Side-chain replacements in a minibinder against a thioesterase

The surface covered by this binder lies on a thioesterase from Alphaproteobacteria and is formed mostly by helices, with a short stretch of strand and neighboring loops.

Target sequence: MDIDPRLFTLDVMVKPEWIDEYGHLNMAYYVLICDHATAAFWDAMNAPLVQDQRDGGEYAVVETHVNYLDEVREGDPVLVTTQLLSADTKRYRLFHRMYHAEKGYLAATNEVMSLGFNLNTRGMMEFVPAAYERMQETVAAHAGIERHNNIGRAIGQPRKG

Starting minibinder, 63 residues: KRYRFILEVVDKSAEEYKKRFEKIQKEGEEAIKRITEEELLKFYRRLRQFARVFGLELELEEI

Structure prediction before any mutation:
């Protein structure tokens, strides 16, 4: 497992309540774990302690694509890396890689499109300028990182290689 | 409990980002003076992640 130091990381331990009757992580909880990484990224861009207000601004996931590559079990250590693929003033696209942290294998990938969303008005909201600036800096820093083949794949599209 | 942030340049190319992160850190410290330890630790973890993108390491030390 060779992790580019510019990527965001999240360490997660697989909880008992995420396990199906076969002793493996249920498919829905791969999404939950990756969504924790999406939330962590959002928090880093908005750093609520350095911004005076978000005026009800949050993110809303509008599209997610998951490729399930391998199983994980109760109590397994998981590492999620997060790459910012693109961002504009109201949308950002992330690519998560979910690894077994000890064994080093890739268990899943998750591509996510999120919108800035206002909880008070219940409509789309542009990111606050400071958060968007951080996203622009992050896209630039991540531009040299290899893009995984699962980026942009449709359901049922054959894997390359 | 009282804490201080320690910001370290890990990658020499990160020097140009040092002032930007010192400003973010200072603004966050002012915002958290009346906020819980849990919120301080959350801020620290998120800012550390963002700083590492640019080759900086942020540490939180209990005084």
């Amino acid at each position: 497992m060779d992790i580019d130091p510019r990527l965001f990381t999240l360490d997660v331990m697989v909880k008992p309540e995420w396990i199906d009757e076969y002793g493996h992580l249920n498919m829905a909880y791969y999404v939950l774990i990756c969504d924790h990484a999406t939330a962590a990224f959002w928090d880093a861009m908005n750093a609520p302690l350095v911004q005076d207000q978000r005026d009800g601004g949050e993110y809303a996931v509008v599209e997610t694509h998951v490729n399930y590559l391998d199983e994980v079990r109760e109590g397994d250590p998981v590492l999620v890396t997060t790459q910012l693929l693109s961002a504009d003033t109201k949308r950002y696209r992330l690519f998560h890689r979910m690894y077994h942290a000890e064994k080093g294998y890739l268990a899943a990938t998750n591509e996510v499109m999120s919108l800035g969303f206002n909880l008070n008005t219940r409509g789309m909201m542009e990111f606050v300028p400071a958060a968007y600036e951080r996203m622009q800096e992050t896209v630039a820093a991540h531009a040299g990182i290899e893009r995984h083949n699962n980026i942009g794949r449709a359901i049922g599209q054959p894997r390359k290689g | 409990k009282r804490y201080r942030f320690i910001l370290e340049v890990v990658d020499k190319s990160a020097e140009e980002y040092k002032k930007r992160f010192e400003k973010i850190q200072k603004e966050g410290e002012e915002a958290i003076k009346r906020i819980t330890e849990e919120e301080l630790l959350k801020f620290y973890r998120r800012l550390r992640q963002f700083a590492r993108v640019f080759g900086l390491e942020l540490e939180l030390e209990e005084i």

Every structure and binding outcome here was computed, so each is a prediction and none a measurement. Each variant was made from the best design so far, called the parent sequence, and compared with it. Target residues are identified as such, and all others belong to the binder.

The first variant, K to Y at position 42 in the second helix, was predicted to bind more tightly. The starting design could not be placed reliably on the target, but Y42 now rested against target D43 and hydrogen-bonded to it. Tyrosine can do both because it pairs a broad ring with a hydroxyl. This became the parent sequence.

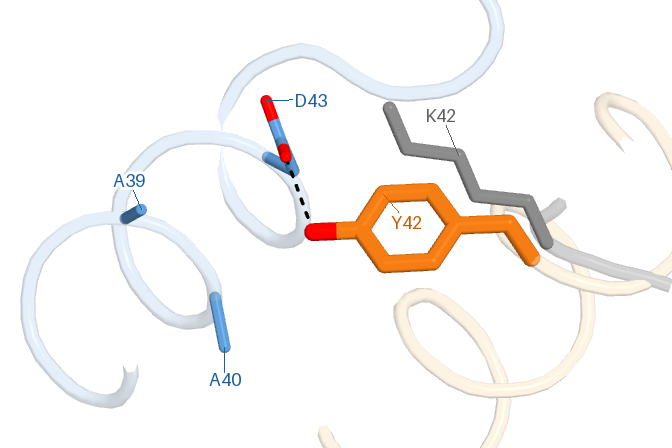
K to Y at position 42, with the old side chain in gray, the new one in orange and target A39, A40 and D43 in blue. Only one of the repeated predictions is pictured each time, with dashes for its possible hydrogen bonds; the description keeps to bonds found in a majority of the models.

After R to Y at position 46 and V to T at position 53, predicted binding deteriorated sharply. R46 had lain against target A40, D43 and A44, and V53 against target F8. The variant had no dependable binding geometry, leaving it unclear which replacement was responsible, and it was discarded.

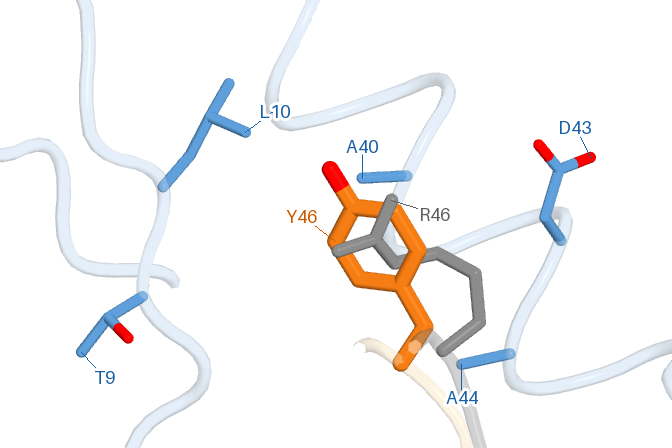
R to Y at position 46, near target A40, D43 and A44.

Next came I to F at position 35, L to T at position 47 and F to Y at position 50. Predicted affinity improved, and all three were kept. In the binder's loop, F35 reached target L49 and V50, where I35 had made no lasting contact. T47 traded packing on target A47 for a hydrogen bond to target R134. Y50 left target F8 and M45, stayed against target R134 and hydrogen-bonded to target E137.

Elsewhere, K23 formed salt bridges with target E133 and E137, as did E27 with target R134, while F43 left target V50 and Q49 lost a hydrogen bond to target T9. The new hydroxyls plausibly suited this charged patch, though no single replacement could be credited.

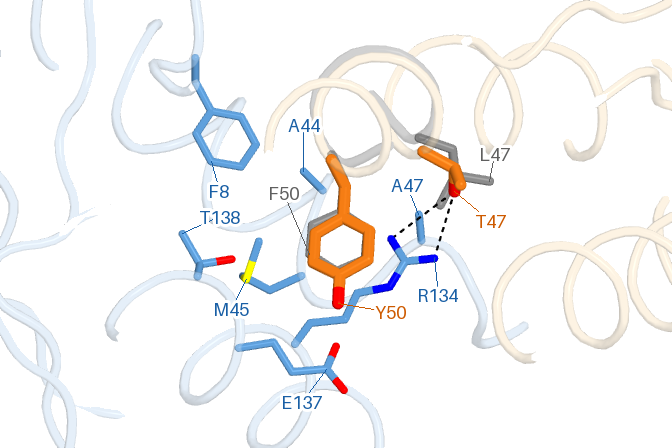
F to Y at position 50 and L to T at position 47, with target F8, M45, A47, R134 and E137.

A variant with Q to Y at position 49, Y to R at position 50 and V to W at position 53 was predicted to bind far more loosely. It could not be docked with confidence and was dropped. Q49 and V53 had both touched target F8, where larger rings may have been crowded, and arginine may have been repelled by target R134, on which Y50 had rested.

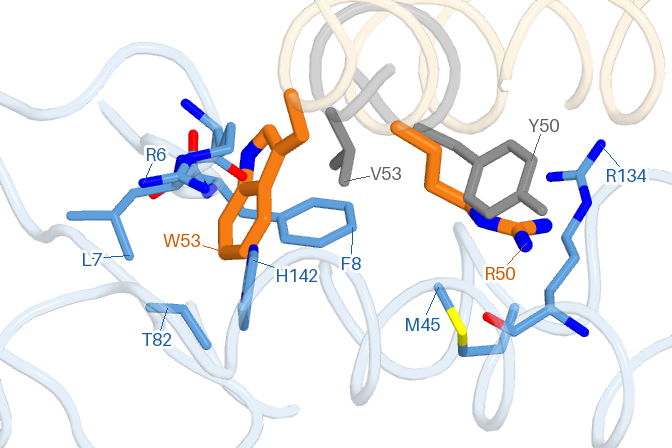
V to W at position 53 and Y to R at position 50, laid onto the earlier design's pose beside target R6, F8 and R134.

With R to Y at position 46 alone, modeled binding improved, and the replacement was retained. Y46 covered target A40, D43 and A44 as arginine had, and Y42 gained contact with target A47. A flat ring probably fitted well over the small alanines. This cast suspicion on T53 in the earlier pair, although the parent sequence had changed since then.

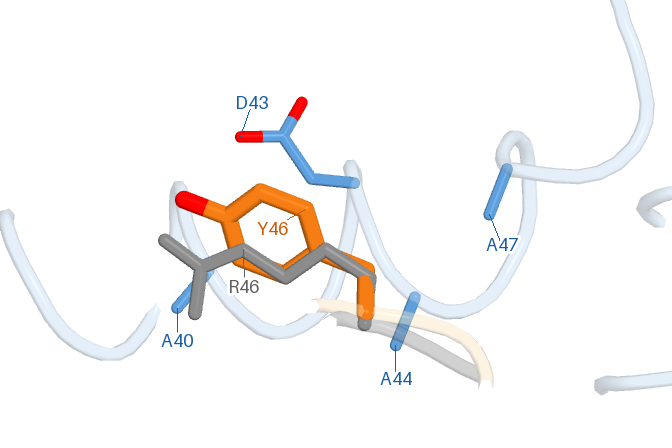
R to Y at position 46, with target A40, D43, A44 and A47.

Combining R to H at position 20, Y to M at position 46 and V to I at position 53 worsened predicted affinity greatly. H20 made a hydrogen bond to target E137 in place of a salt bridge, M46 kept tyrosine's partners, and I53 added target T138 and A141. Meanwhile Y42 lost target A47 and F54 lost target A141, perhaps displaced by the isoleucine. The parent sequence stood.

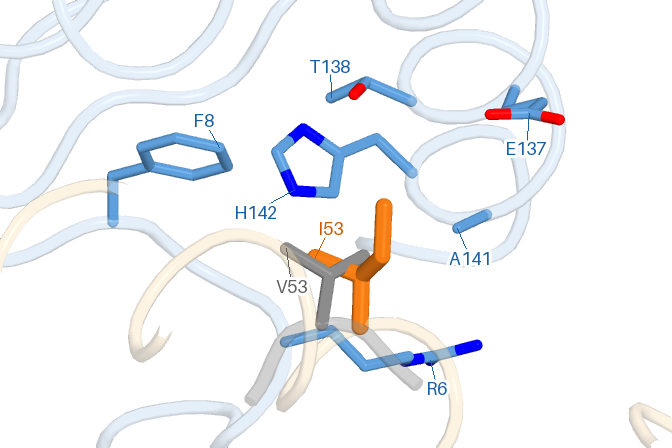
V to I at position 53, among target R6, F8, T138 and A141.

The variant with F to K at position 54 was expected to bind much more loosely and was rejected. F54 had packed against target E137 and A141, and with lysine no reliable pose emerged. A possible charge pair with the glutamate apparently could not substitute for the ring's nonpolar surface.

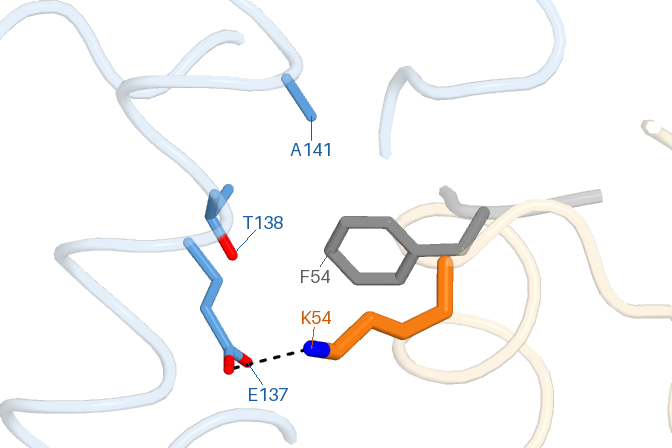
F to K at position 54, beside target E137, T138 and A141.

After Y to K at position 46, computed binding deteriorated. K46 formed a salt bridge with target D43 but gave up target A40 and A44, and Y42 lost target A47. Covering this patch seemed to matter more than pairing its charge, and tyrosine stayed.

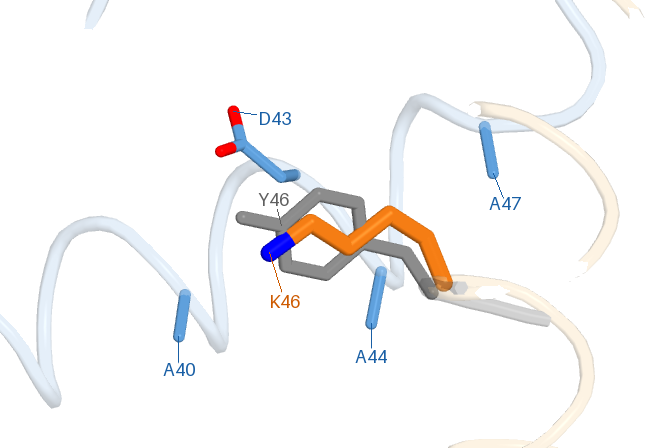
Y to K at position 46, facing target A40, D43 and A44.

The next variant carried E to D at position 27, F to I at position 35 and Y to E at position 46. Predicted affinity worsened greatly, with no trustworthy pose, and none was kept. E46 may have been repelled by target D43. The smaller D27 and I35 may also have fallen short of their predecessors' partners, target R134 and V50 respectively.

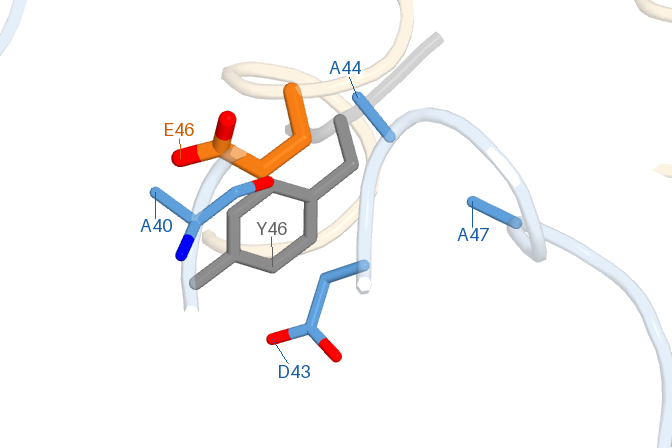
Y to E at position 46, near target A40, D43 and A44.

With R to T at position 34, in the first helix, the binder was predicted to bind about as well as the parent sequence, which was retained. The hydrogen bond from R34 to target Q53 disappeared, as did the polar links from K23 and Y50 to target E137, while K23 gained packing on target E133. Such bonds may add little when water competes for them.

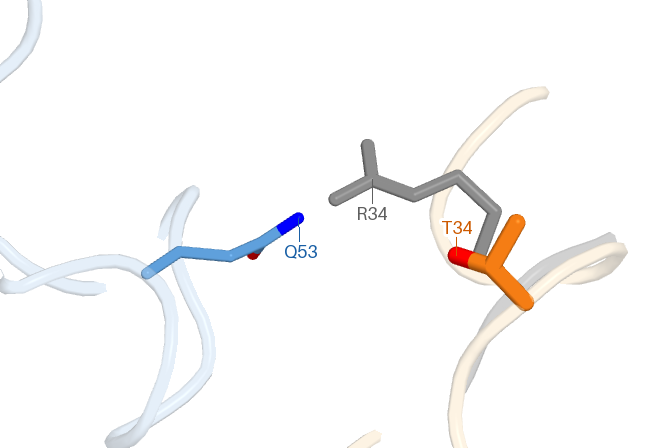
R to T at position 34, with target Q53.

Following Y to Q at position 46 and T to L at position 47, modeled binding deteriorated, and both were set aside. Q46 kept the same neighbors, while L47 exchanged the hydrogen bond to target R134 for contact with target A47. K23 lost its salt bridge to target E137, and Y42 left target A47. New contacts from R20 to target E133 and from F35 to target P48 evidently did not compensate.

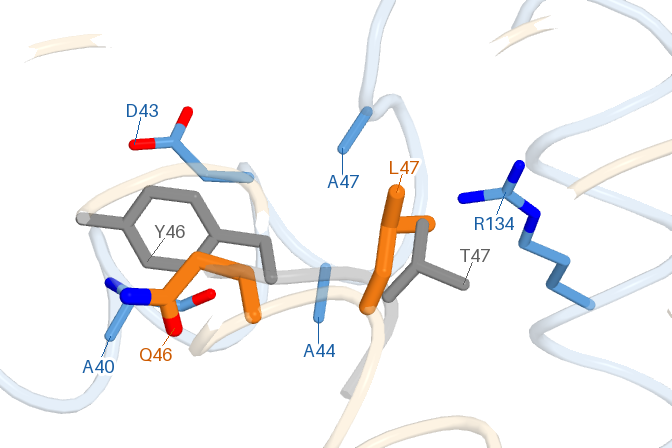
Y to Q at position 46 and T to L at position 47, with target D43, A44, A47 and R134.

For F to Y at position 43, predicted affinity improved, giving a new parent sequence. Both rings sat against target A47 and P48, so the direct contacts did not explain the gain. T47 now also packed against target R134, suggesting a subtle settling of the helix.

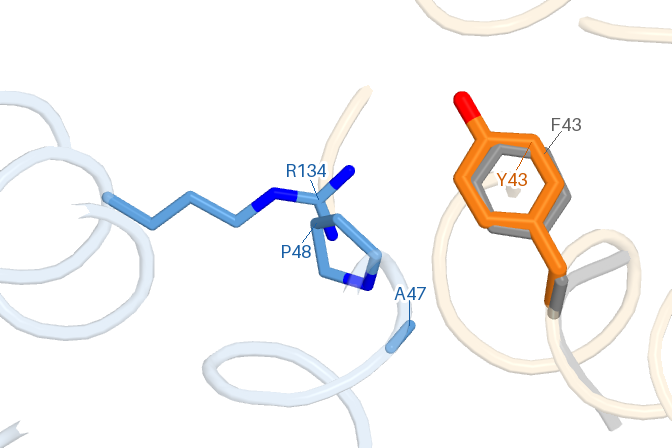
F to Y at position 43, near target A47, P48 and R134.

A variant with R to E at position 20, F to I at position 35 and T to M at position 47 was predicted to bind far more loosely and was dropped. E20 put a negative charge beside target E137, and both I35 and E39 were now out of contact with target V50. M47 touched target P48 and R134 but lacked threonine's hydrogen bond. Any of these could have contributed.

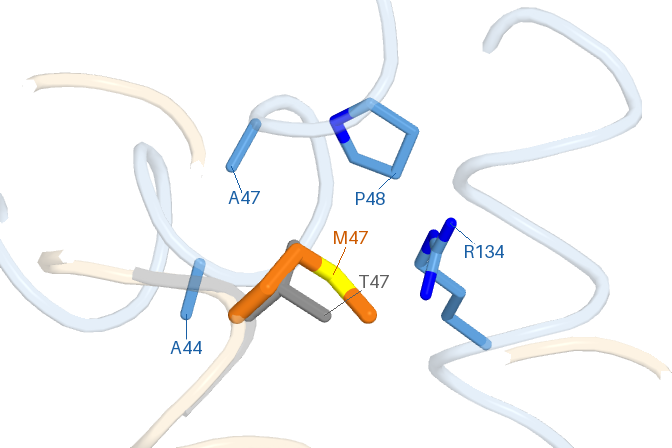
T to M at position 47, with target A44, A47, P48 and R134.

After V to E at position 53, computed binding deteriorated severely, so valine remained. E53 still touched target F8, while E39 lost target V50. Placing a carboxylate against a nonpolar ring probably stripped away water without supplying a charged partner.

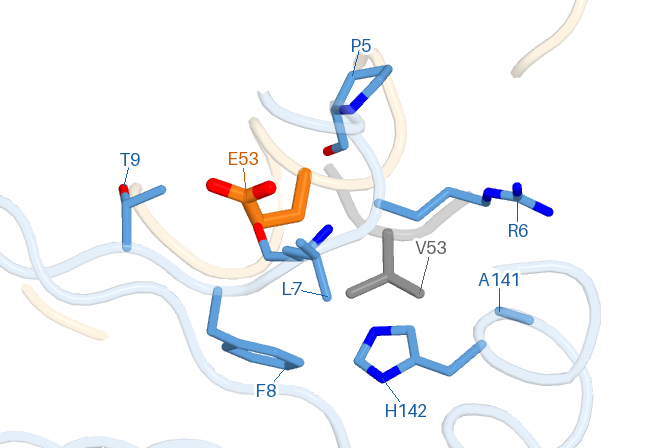
V to E at position 53, among target R6, F8, A141 and H142.

Y to K at position 46 was tried again on the newer parent sequence, and predicted affinity worsened. Lysine again traded target A40 and A44 for a salt bridge to target D43, and this time Y42 lost its hydrogen bond and packing with target R54. Tyrosine was kept.

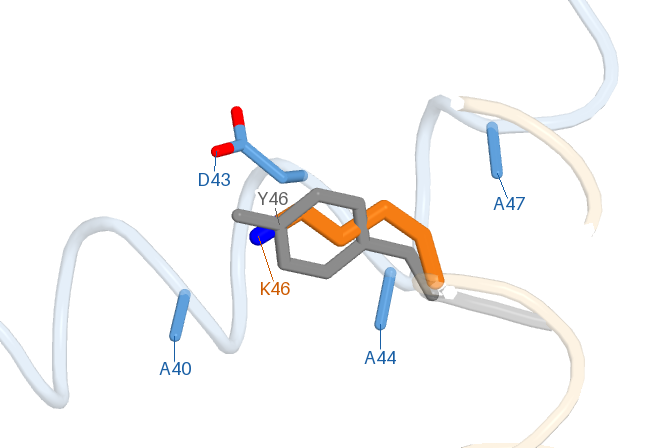
Y to K at position 46, beside target A40, D43, A44 and A47.

With R to M at position 20 and T to D at position 36, the binder was predicted to bind more tightly, and both were carried forward. M20 lay against target E137 as arginine had, and loop position 36 made no persistent target contact before or after. K23 gained packing on target E137 and F35 on target P48, so the benefit may have been indirect, and could have come from either replacement.

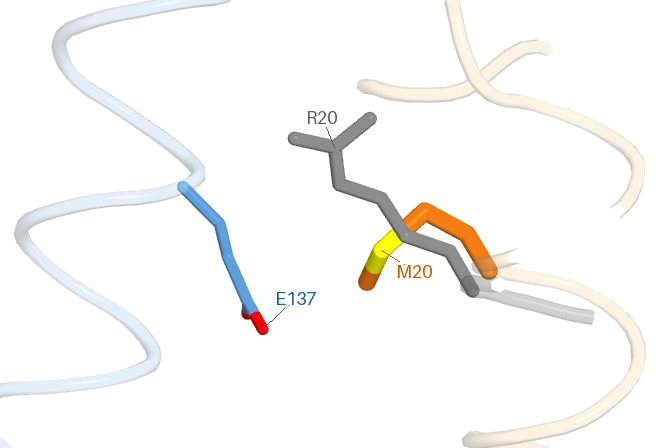
R to M at position 20, with target E137.

After V to I at position 53 alone, modeled binding deteriorated, and the parent sequence stood. I53 kept target F8 and also reached target R6 and T138. Touching more residues need not mean a better fit, and this site probably had little room for the extra carbon.

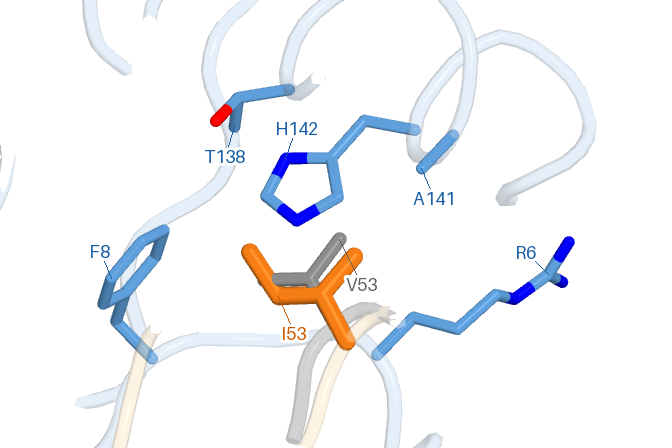
V to I at position 53, among target R6, F8 and T138.

The best design therefore carried M20, F35, D36, Y42, Y43, Y46, T47 and Y50. It had a confidently modeled interface and was predicted to bind far better than the start.

Final sequence: KRYRFILEVVDKSAEEYKKMFEKIQKEGEEAIKRFDEEELLYYYRYTRQYARVFGLELELEEI

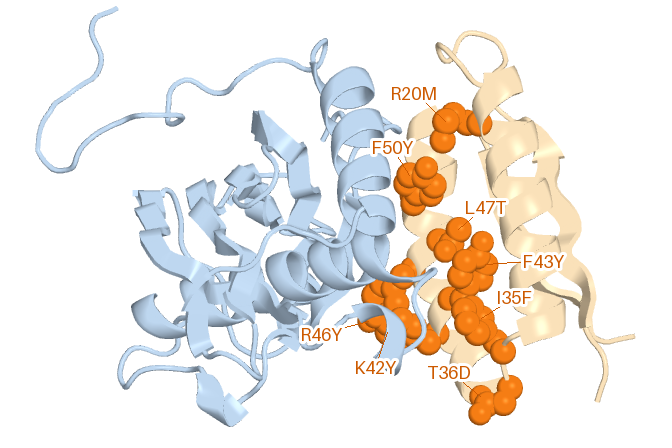
The whole final complex, with the target in pale blue, the binder in pale orange and side chains that differ from the start as orange spheres.

The predictions favored a second helix rich in aromatic side chains: Y42 hydrogen-bonding to target D43 and R54, Y43 on target A47 and P48, Y46 across target A40, D43 and A44, and F54 against target E137 and A141. Beside target F8, they favored the small, nonpolar V53.

The target's charged patch of E133, R134 and E137 was met by complementary charges at K23 and E27 and hydroxyls at T47 and Y50, with M20 alongside, while F35 covered target P48 and V50. Support for these residues was less direct, since they were only ever changed in combination. The clearest things to avoid were lysine in place of the rings at positions 46 and 54, even where it offered a salt bridge, and negative charge or extra bulk at position 53.